The chemical problem at this site is to cover a patch of nonpolar side chains while accommodating the acidic, basic and backbone groups around it. The target is a response regulatory domain-containing protein from unclassified Ignavibacteria, possibly just one domain of it, and the binder is a 125-residue nanobody. All structures and binding outcomes here are computational predictions, not measured results.

Target sequence: MNILIVDDSPQIRINLKKFLSEIKGINVSGEAESSGDAVELINKIKPELIILDVELKNSSGFDVLKYVKKNMHSIVIMFTNHSSGYKNKAQAERADFFFDKTTELDKLLTTIKDLI

Starting nanobody: QVQLQESGGGLVQAGGSLRLSCAASGRTFGIKVTGWFRQAPGKEREFVATIYSRVDLTYYTDSVKGRFTISRDNAKNTVYLQMNSLKPDDTAVYYCAAARRVLGKQIHPSYYDYWGQGTQVTVSS

In silico complex, binder last:
């Protein structure tokens, strides 16, 4: 399973790669910090799963979500801070899963394990 | 070594309902995704709905949203398709399919490893 990480924090991406490396059957195939870079990589690598932050460098993860729901077959897990403020919009925009970065890392990892 | 058997097809008037069942037998432990596809005469097999075995995730093709509901009973190794408000355009052979790998939204027939033989659904006007 090829996973794309979209987050503008290098520390978050490093930590996610560390935890994901312990799960057999997955490969982190790319990383992006902005919606434009993410869309470019999504078209190139066609990931099966995207871990997507809402607040990106000069851009929004909701633009990536809309692009994917219209054009691609990837599963989208929103993984973000301030999750209470974004949950309704993520649901309306048809995110497949939505988790809080500060409290729900274990749920993210369990969901990925159950998908493999 | 997985066998899928569809049942519940038949003839029904427009506006009616049918419930399809897909019973899985054999080495069913590794099934991750089950889907329903349909094929009308002279057309390609098209995606209808999919359900994941271990997560709360389903997808539907646009033409059936709000009318069809996919569900599962893991204890019986059975997946259901409840079809309400049936239309003549829903007339097709309905196929159950299962896969051992998750490949995203899993809406393409080539992503599935096992197929049933199909059940005919005919909706009269």
């Amino acid at each position: 399973m090829n996973i794309l990480i979209v987050d503008d924090s290098p520390q978050i991406r490093i930590n996610l790669k560390k935890f994901l490396s312990e799960i057999k059957g997955i490969n982190v195939s790319g990383e992006a910090e902005s919606s434009g870079d993410a869309v470019e990589l999504i078209n190139k690598i066609k990931p099966e799963l995207i871990i997507l932050d809402v607040e990106l460098k000069n851009s929004s993860g909701f633009d990536v979500l809309k692009y994917v729901k219209k054009n691609m077959h990837s599963i989208v897990i929103m993984f973000t801070n301030h999750s209470s403020g974004y949950k309704n919009k993520a649901q309306a925009e048809r995110a497949d899963f939505f988790f809080d970065k500060t409290t729900e890392l274990d749920k993210l990892l369990t969901t990925i394990k159950d998908l493999i | 070594q997985v066998q899928l058997q569809e049942s519940g097809g038949g003839l029904v008037q427009a506006g009616g309902s049918l419930r399809l069942s897909c019973a899985a037998s054999g080495r069913t432990f590794g099934i991750k995704v089950t889907g329903w596809f349909r094929q009308a005469p002279g057309k390609e097999r098209e995606f209808v709905a999919t359900i994941y075995s271990r997560v709360d995730l389903t997808y539907y093709t646009d033409s059936v949203k709000g009318r069809f509901t996919i569900s599962r009973d893991n204890a019986k190794n059975t997946v259901y398709l409840q079809m309400n408000s049936l239309k003549p355009d829903d007339t097709a052979v309905y196929y159950c399919a299962a896969a051992r790998r998750v490949l995203g939204k899993q809406i393409h027939p080539s992503y599935y490893d096992y197929w049933g033989q199909g059940t005919q659904v005919t909706v009269s006007s």

Numbering is sequential along each chain and follows no antibody scheme. Each variant is built from, and compared with, the best design so far, called the incumbent.

## Variant 1: Tyr52

The first edit puts isoleucine in place of Tyr52, a residue in the binder's CDR2 loop that rests against target Ile75 and Leu115. Relative to the incumbent, this is likely very detrimental to binding. The model finds no reliable pose, so the new contacts are unknown. Isoleucine is nonpolar, but probably cannot cover the same surface as a flat ring.

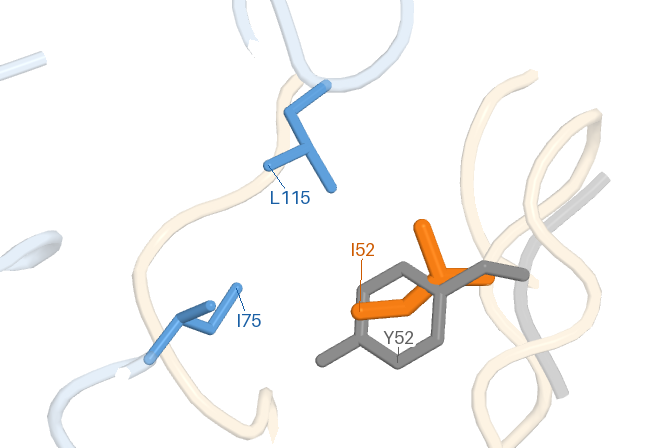
Isoleucine (orange) in place of binder Tyr52 (gray), with target Ile75 and Leu115 in blue. Only one of the repeated predictions is pictured each time, with dashes for its possible hydrogen bonds; some don't hold up in repeat predictions, and the text doesn't count them.

## Variant 2: Val102

Tryptophan goes in place of Val102, which reaches from the binder's CDR3 to target Met1 and Leu115. The result is likely a far poorer binder than the incumbent. No convincing complex emerges, plausibly because the bulky indole overfills a space that suits valine.

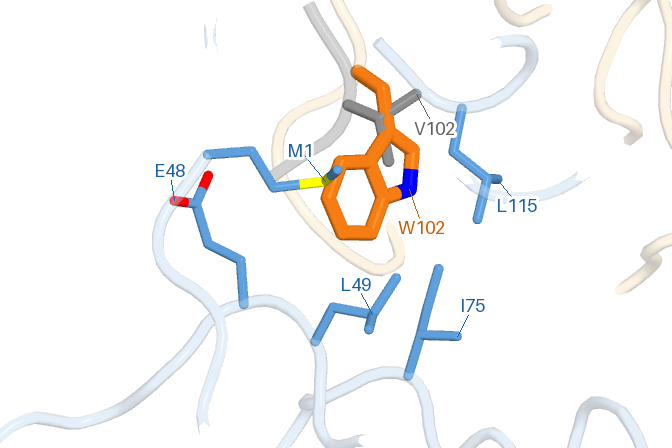
Tryptophan in place of binder Val102, with target Met1, Ile75 and Leu115.

## Variant 3: Val102

Next is phenylalanine in place of Val102, the same neighbor of target Met1 and Leu115. The model suggests that this severely hinders recognition, and it cannot place the binder with confidence. Even a single ring may be too large here.

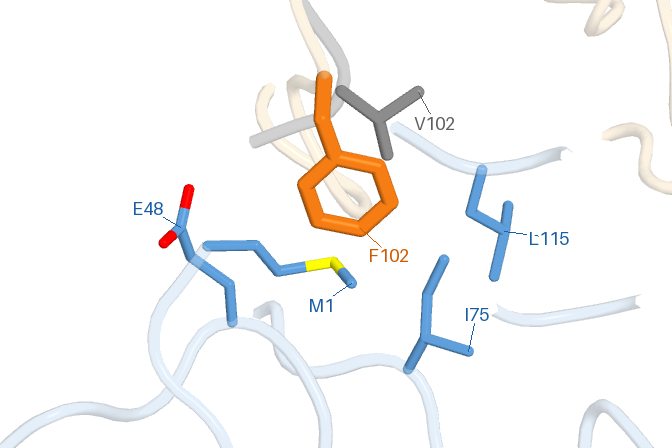
Phenylalanine in place of binder Val102, with target Met1, Glu48, Ile75 and Leu115.

## Variant 4: Val55

Methionine in place of Val55 changes a CDR2 residue nestled against target Phe97, Asp114 and Leu115. The edit is predicted to be strongly detrimental to binding. The pose becomes uncertain, and a long, flexible chain may be a poor substitute for a compact, branched one.

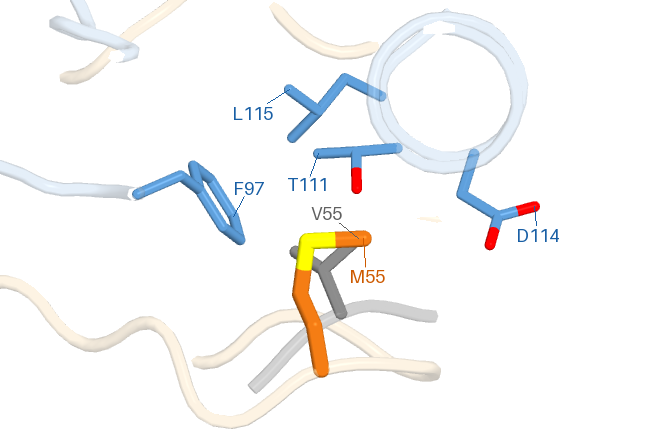
Methionine in place of binder Val55, with target Phe97, Thr111, Asp114 and Leu115.

## Variant 5: Lys32

Leucine goes in place of Lys32, a CDR1 residue that touches target Ile116 and hydrogen-bonds to its backbone. This is likely a much weaker binder than the incumbent, with no dependable pose. Leucine's side chain cannot donate a hydrogen bond, which may matter at this end of the target chain.

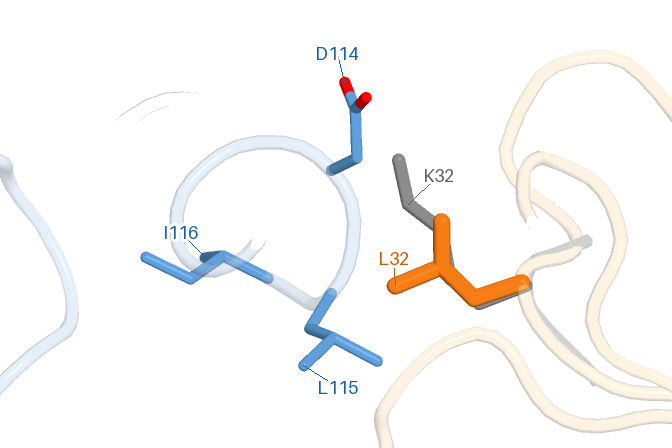
Leucine in place of binder Lys32, overlaid on the earlier design's pose, with target Asp114, Leu115 and Ile116.

## Variant 6: Leu57

This variant has isoleucine in place of Leu57, which lies in CDR2 against target Ile75, Asp96 and Phe97. The model suggests that recognition suffers greatly, and it settles on no clear arrangement. The two residues are isomers, so shape is the probable cause: isoleucine branches closer to the backbone.

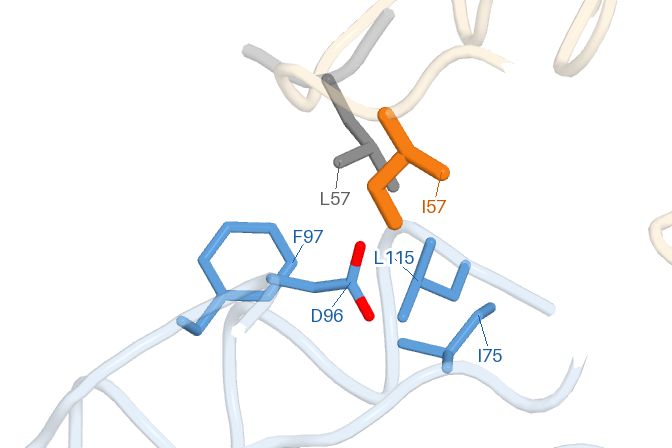
Isoleucine in place of binder Leu57, with target Ile75, Asp96 and Phe97.

## Variant 7: Tyr59, Gly104 and Lys105

The binder gets glycine in place of Tyr59, serine in place of Gly104 and alanine in place of Lys105. Tyr59 contacts and hydrogen-bonds to target Asp96, while Gly104 grazes target Glu48, His73 and Ile75. Lys105 leans on target His73, and their backbones share a hydrogen bond.

Together the edits are likely very harmful to binding. No trustworthy pose results. Stripping two contacting side chains could account for that, but the blame cannot be assigned to any one edit.

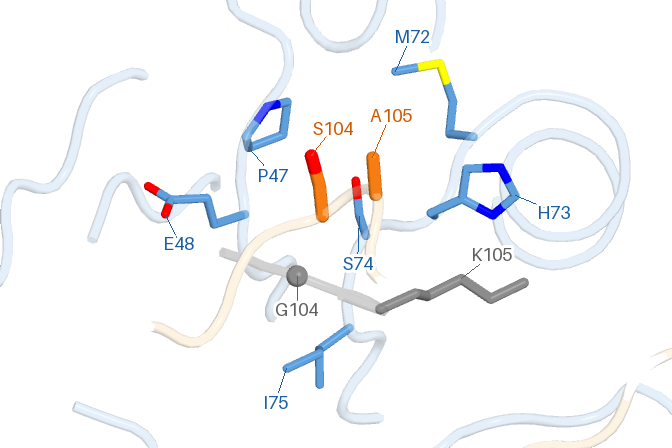
Serine in place of binder Gly104 and alanine in place of Lys105, with target Glu48, His73 and Ile75.

## Variant 8: Val55, Leu103 and Gly104

Here the binder has alanine in place of Val55, asparagine in place of Leu103 and threonine in place of Gly104. Val55 meets target Phe97, Asp114 and Leu115. The other two brush target Glu48, and Gly104 also skims target His73 and Ile75.

This is likely a far poorer binder than the incumbent, and its placement is unresolved. Lost packing at position 55 or crowding at 104 could contribute, though the three effects cannot be separated.

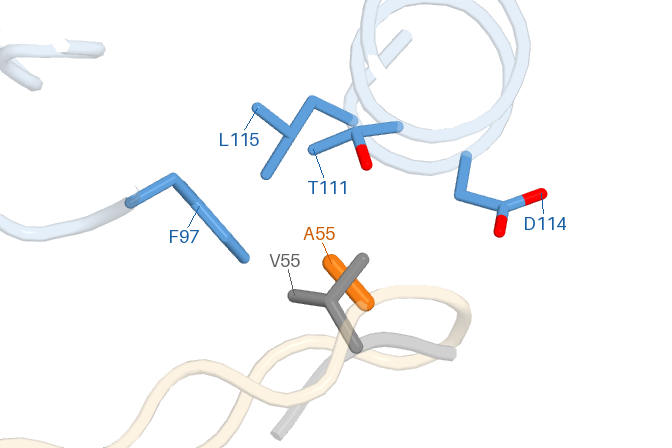
Alanine in place of binder Val55, with target Phe97, Thr111, Asp114 and Leu115.

## Variant 9: Gln106

Asparagine in place of Gln106 shortens a CDR3 side chain that has no consistent target contact. The model suggests that this enhances recognition, and the variant becomes the incumbent.

Asn106 makes no consistent contact either. The only new feature is that binder Lys105 lies near target Lys69, a pairing of like charges, so the contacts do not explain the gain.

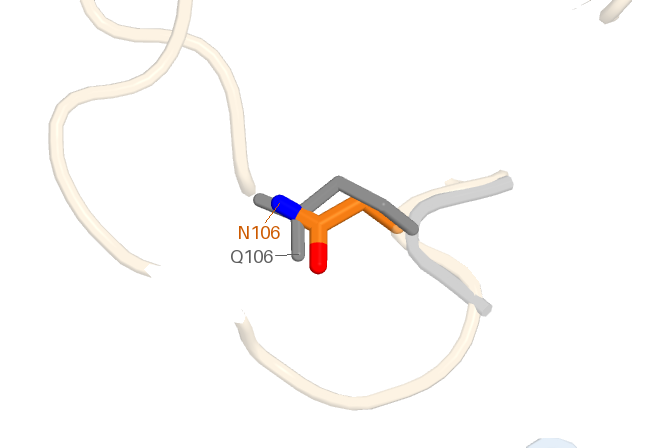
Asparagine in place of binder Gln106, with no target residue near enough to show.

## Variant 10: Gly104

With Asn106 carried forward, phenylalanine goes in place of binder Gly104, which lightly touches target Glu48, His73 and Ile75. Relative to the incumbent, this is likely very detrimental to binding. No reliable complex is found. The loop may lack room for a side chain here, or may need backbone angles that glycine adopts most easily.

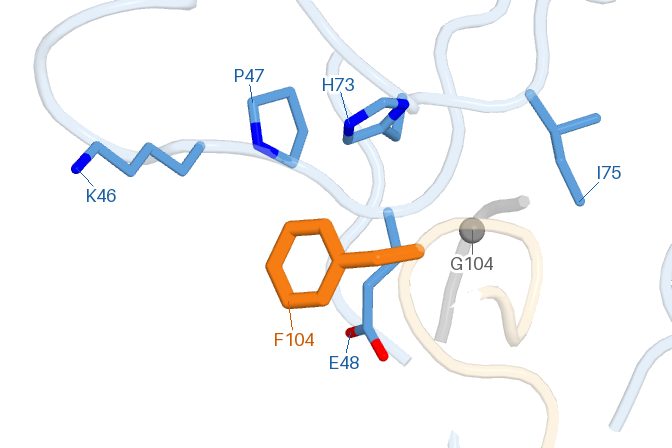
Phenylalanine in place of binder Gly104, with target Glu48, His73 and Ile75.

## Variant 11: Tyr52

Asparagine in place of Tyr52 puts a small amide where the binder's ring meets target Ile75 and Leu115. This is likely a much poorer binder, and the model cannot position it reliably. Taken with the isoleucine result, it suggests that the ring's breadth matters.

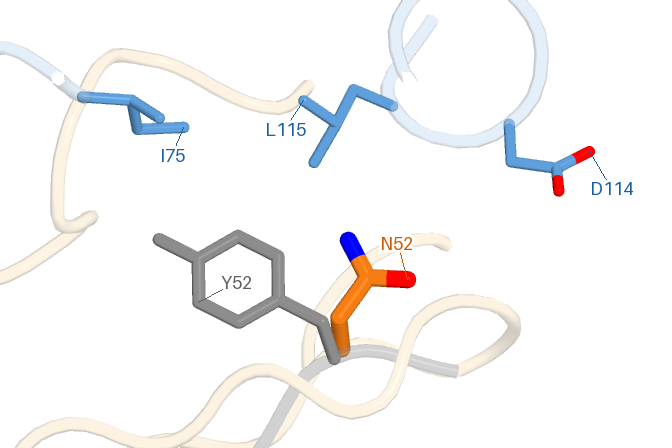
Asparagine in place of binder Tyr52, with target Ile75, Asp114 and Leu115.

## Variant 12: Val102

Tyrosine goes in place of binder Val102, beside target Met1 and Leu115. The model suggests that this greatly hinders recognition. As with the other aromatics here, there is no credible pose, and excess bulk is the probable reason.

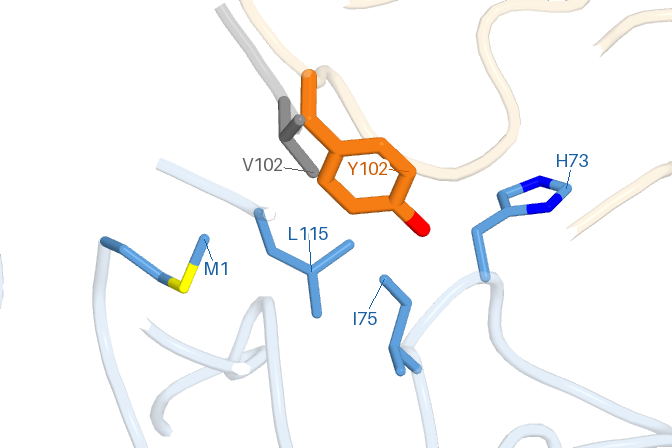
Tyrosine in place of binder Val102, with target Met1, His73, Ile75 and Leu115.

## Variant 13: Lys105

The edit is arginine in place of binder Lys105, which rests on target His73, pairs with its backbone and sits near target Lys69. It is likely beneficial for binding, and Arg105 joins Asn106 in the incumbent.

Arginine keeps those contacts, including the nearby like charge, and adds a hydrogen bond to the backbone of target Met72. Its longer reach and additional donor groups plausibly explain the gain.

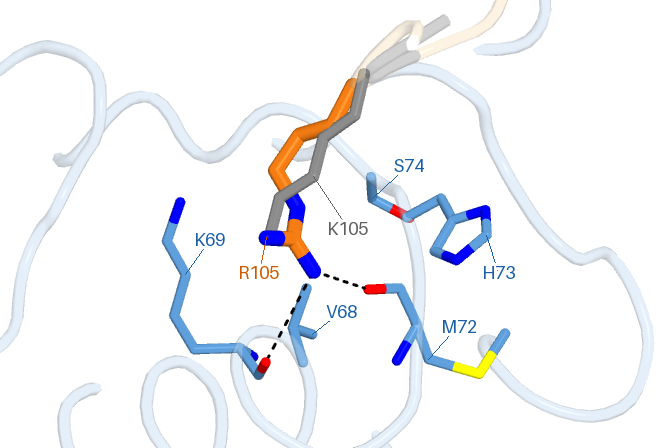
Arginine in place of binder Lys105, with target Lys69, Met72 and His73.

## Variant 14: His108

Lysine goes in place of His108, a CDR3 residue with no lasting target contact. Binding is likely on par with the incumbent, so the edit is not kept at this step. Lys108 does settle against target His73, but a flexible side chain may gain too little from that contact to matter.

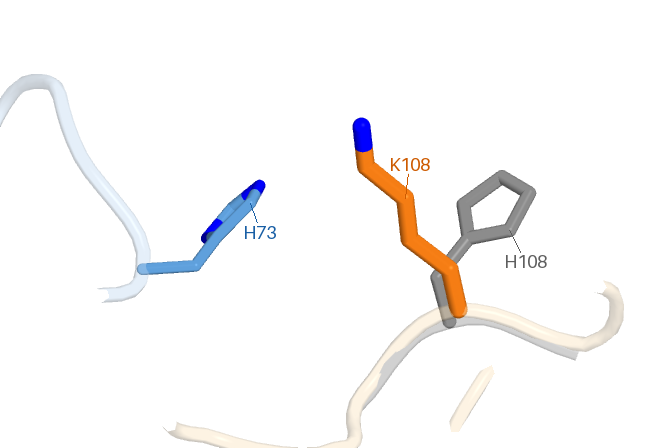
Lysine in place of binder His108, with target His73.

## Variant 15: Arg105

Proline goes in place of binder Arg105, which lies against target His73, near target Lys69, and hydrogen-bonds to the target backbone at Met72 and His73. The model suggests a severe loss of recognition and offers no firm pose. Proline has neither a backbone NH nor side-chain donors, so it probably disrupts this bonding, and it may also distort the loop.

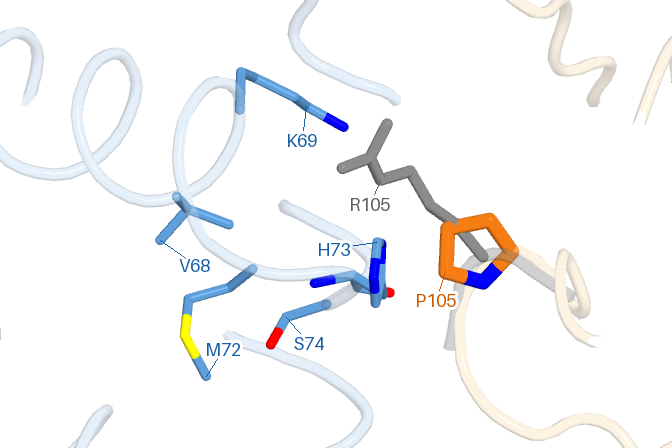
Proline in place of binder Arg105, with target Lys69, Met72 and His73.

## Variant 16: Val55, Tyr59 and Leu103

The binder takes isoleucine in place of Val55, phenylalanine in place of Tyr59 and methionine in place of Leu103. Val55 contacts target Phe97, Asp114 and Leu115, Tyr59 touches and hydrogen-bonds to target Asp96, and Leu103 grazes target Glu48 and His73. Relative to the incumbent, the set is likely very detrimental to binding.

Ile55 trades target Leu115 for Thr111, Phe59 stays on target Asp96 without the hydrogen bond, and Met103 keeps the same faint contacts. Binder Arg54 also loses its packing against target Asp114, as does binder Leu57 against target Ile75 and Asp96. These conservative edits seem to unseat CDR2, though none is tested alone.

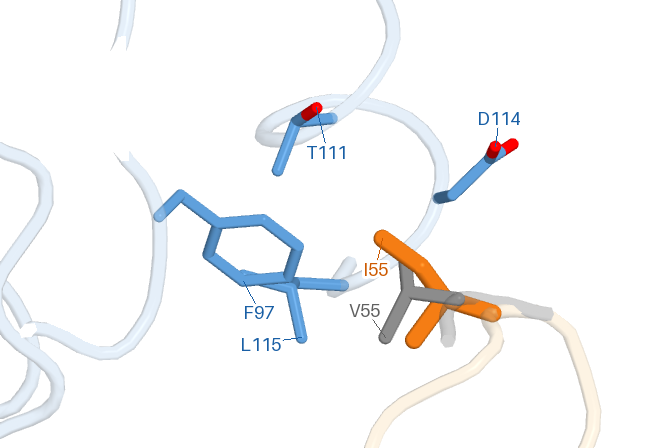
Isoleucine in place of binder Val55, with target Phe97, Thr111, Asp114 and Leu115.

## Variant 17: Arg100, His108 and Tyr111

CDR3 receives leucine in place of Arg100, lysine in place of His108 and glutamine in place of Tyr111. The first two old residues have no consistent target contact, and Tyr111 just reaches target His73. This is likely a better binder than the incumbent, and all three edits carry forward.

Leu100 and Gln111 make no stable contact, while Lys108 brushes target His73. Binder Arg105 gains a further hydrogen bond to that histidine, so the benefit may come from a shift in the loop. Lys108 alone is predicted to be neutral, which points to the other edits or to the combination.

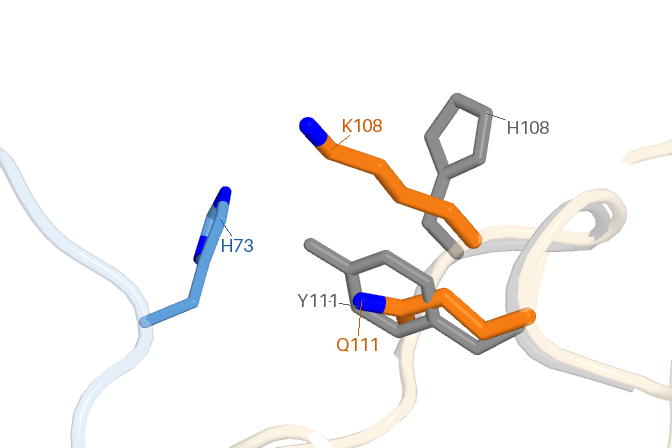
Glutamine in place of binder Tyr111 and lysine in place of His108, with target His73.

## Variant 18: Val102

Leucine in place of Val102 adds one carbon to the binder side chain that meets target Met1 and Leu115. The model suggests that this strongly hinders recognition. Leu102 keeps target Leu115 but exchanges target Met1 for Ile75. As with the aromatics, the larger side chain apparently cannot sit where valine does.

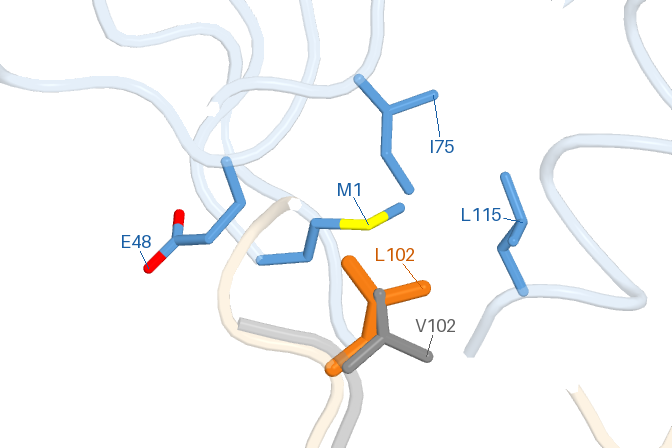
Leucine in place of binder Val102, with target Met1, Glu48, Ile75 and Leu115.

## What the predictions favor

The best design overall is variant 17, which carries Leu100, Arg105, Asn106, Lys108 and Gln111. It is predicted to bind far better than the starting nanobody, and its interface is modelled with confidence.

Final nanobody: QVQLQESGGGLVQAGGSLRLSCAASGRTFGIKVTGWFRQAPGKEREFVATIYSRVDLTYYTDSVKGRFTISRDNAKNTVYLQMNSLKPDDTAVYYCAAALRVLGRNIKPSQYDYWGQGTQVTVSS

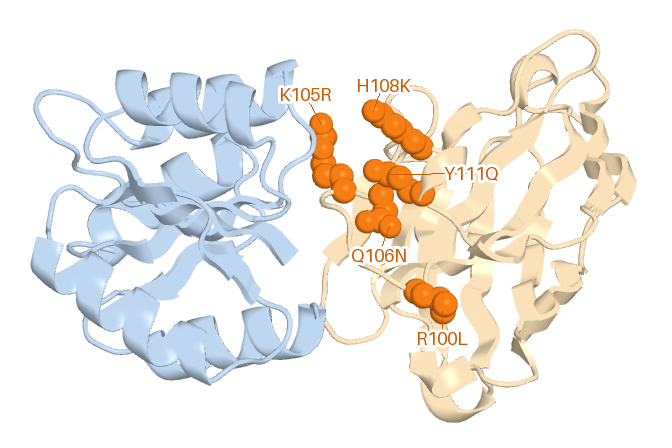
The final complex, with the target in pale blue, the binder in pale orange and the side chains that differ from the start as orange spheres.

The predictions favor a closely fitted nonpolar center over target Met1, Ile75, Phe97 and Leu115. On the binder, that means a broad aromatic ring at Tyr52, compact valines at 55 and 102, and leucine's particular branching at 57.

Around that center, they favor hydrogen-bond donors. The clearest case is binder Arg105, which engages target Met72 and His73. Binder Tyr59 bonds to target Asp96, although it is only ever edited alongside other residues. Lysine is preferred to leucine at binder position 32, beside target Ile116, even though its initial hydrogen bond is absent from the final model. Binder Arg54 and Ile107 add contacts with target Asp114 and His73 respectively, and binder Lys65 remains near the like charge of target Arg94, but these three positions are untested.

The edits to avoid, by these predictions, are larger side chains at binder positions 55, 102 and 104, loss of the ring at 52, isoleucine at 57 and proline at 105. The computed gains all come from CDR3, at position 105 or at residues with little direct contact, while the nonpolar center stays as it is.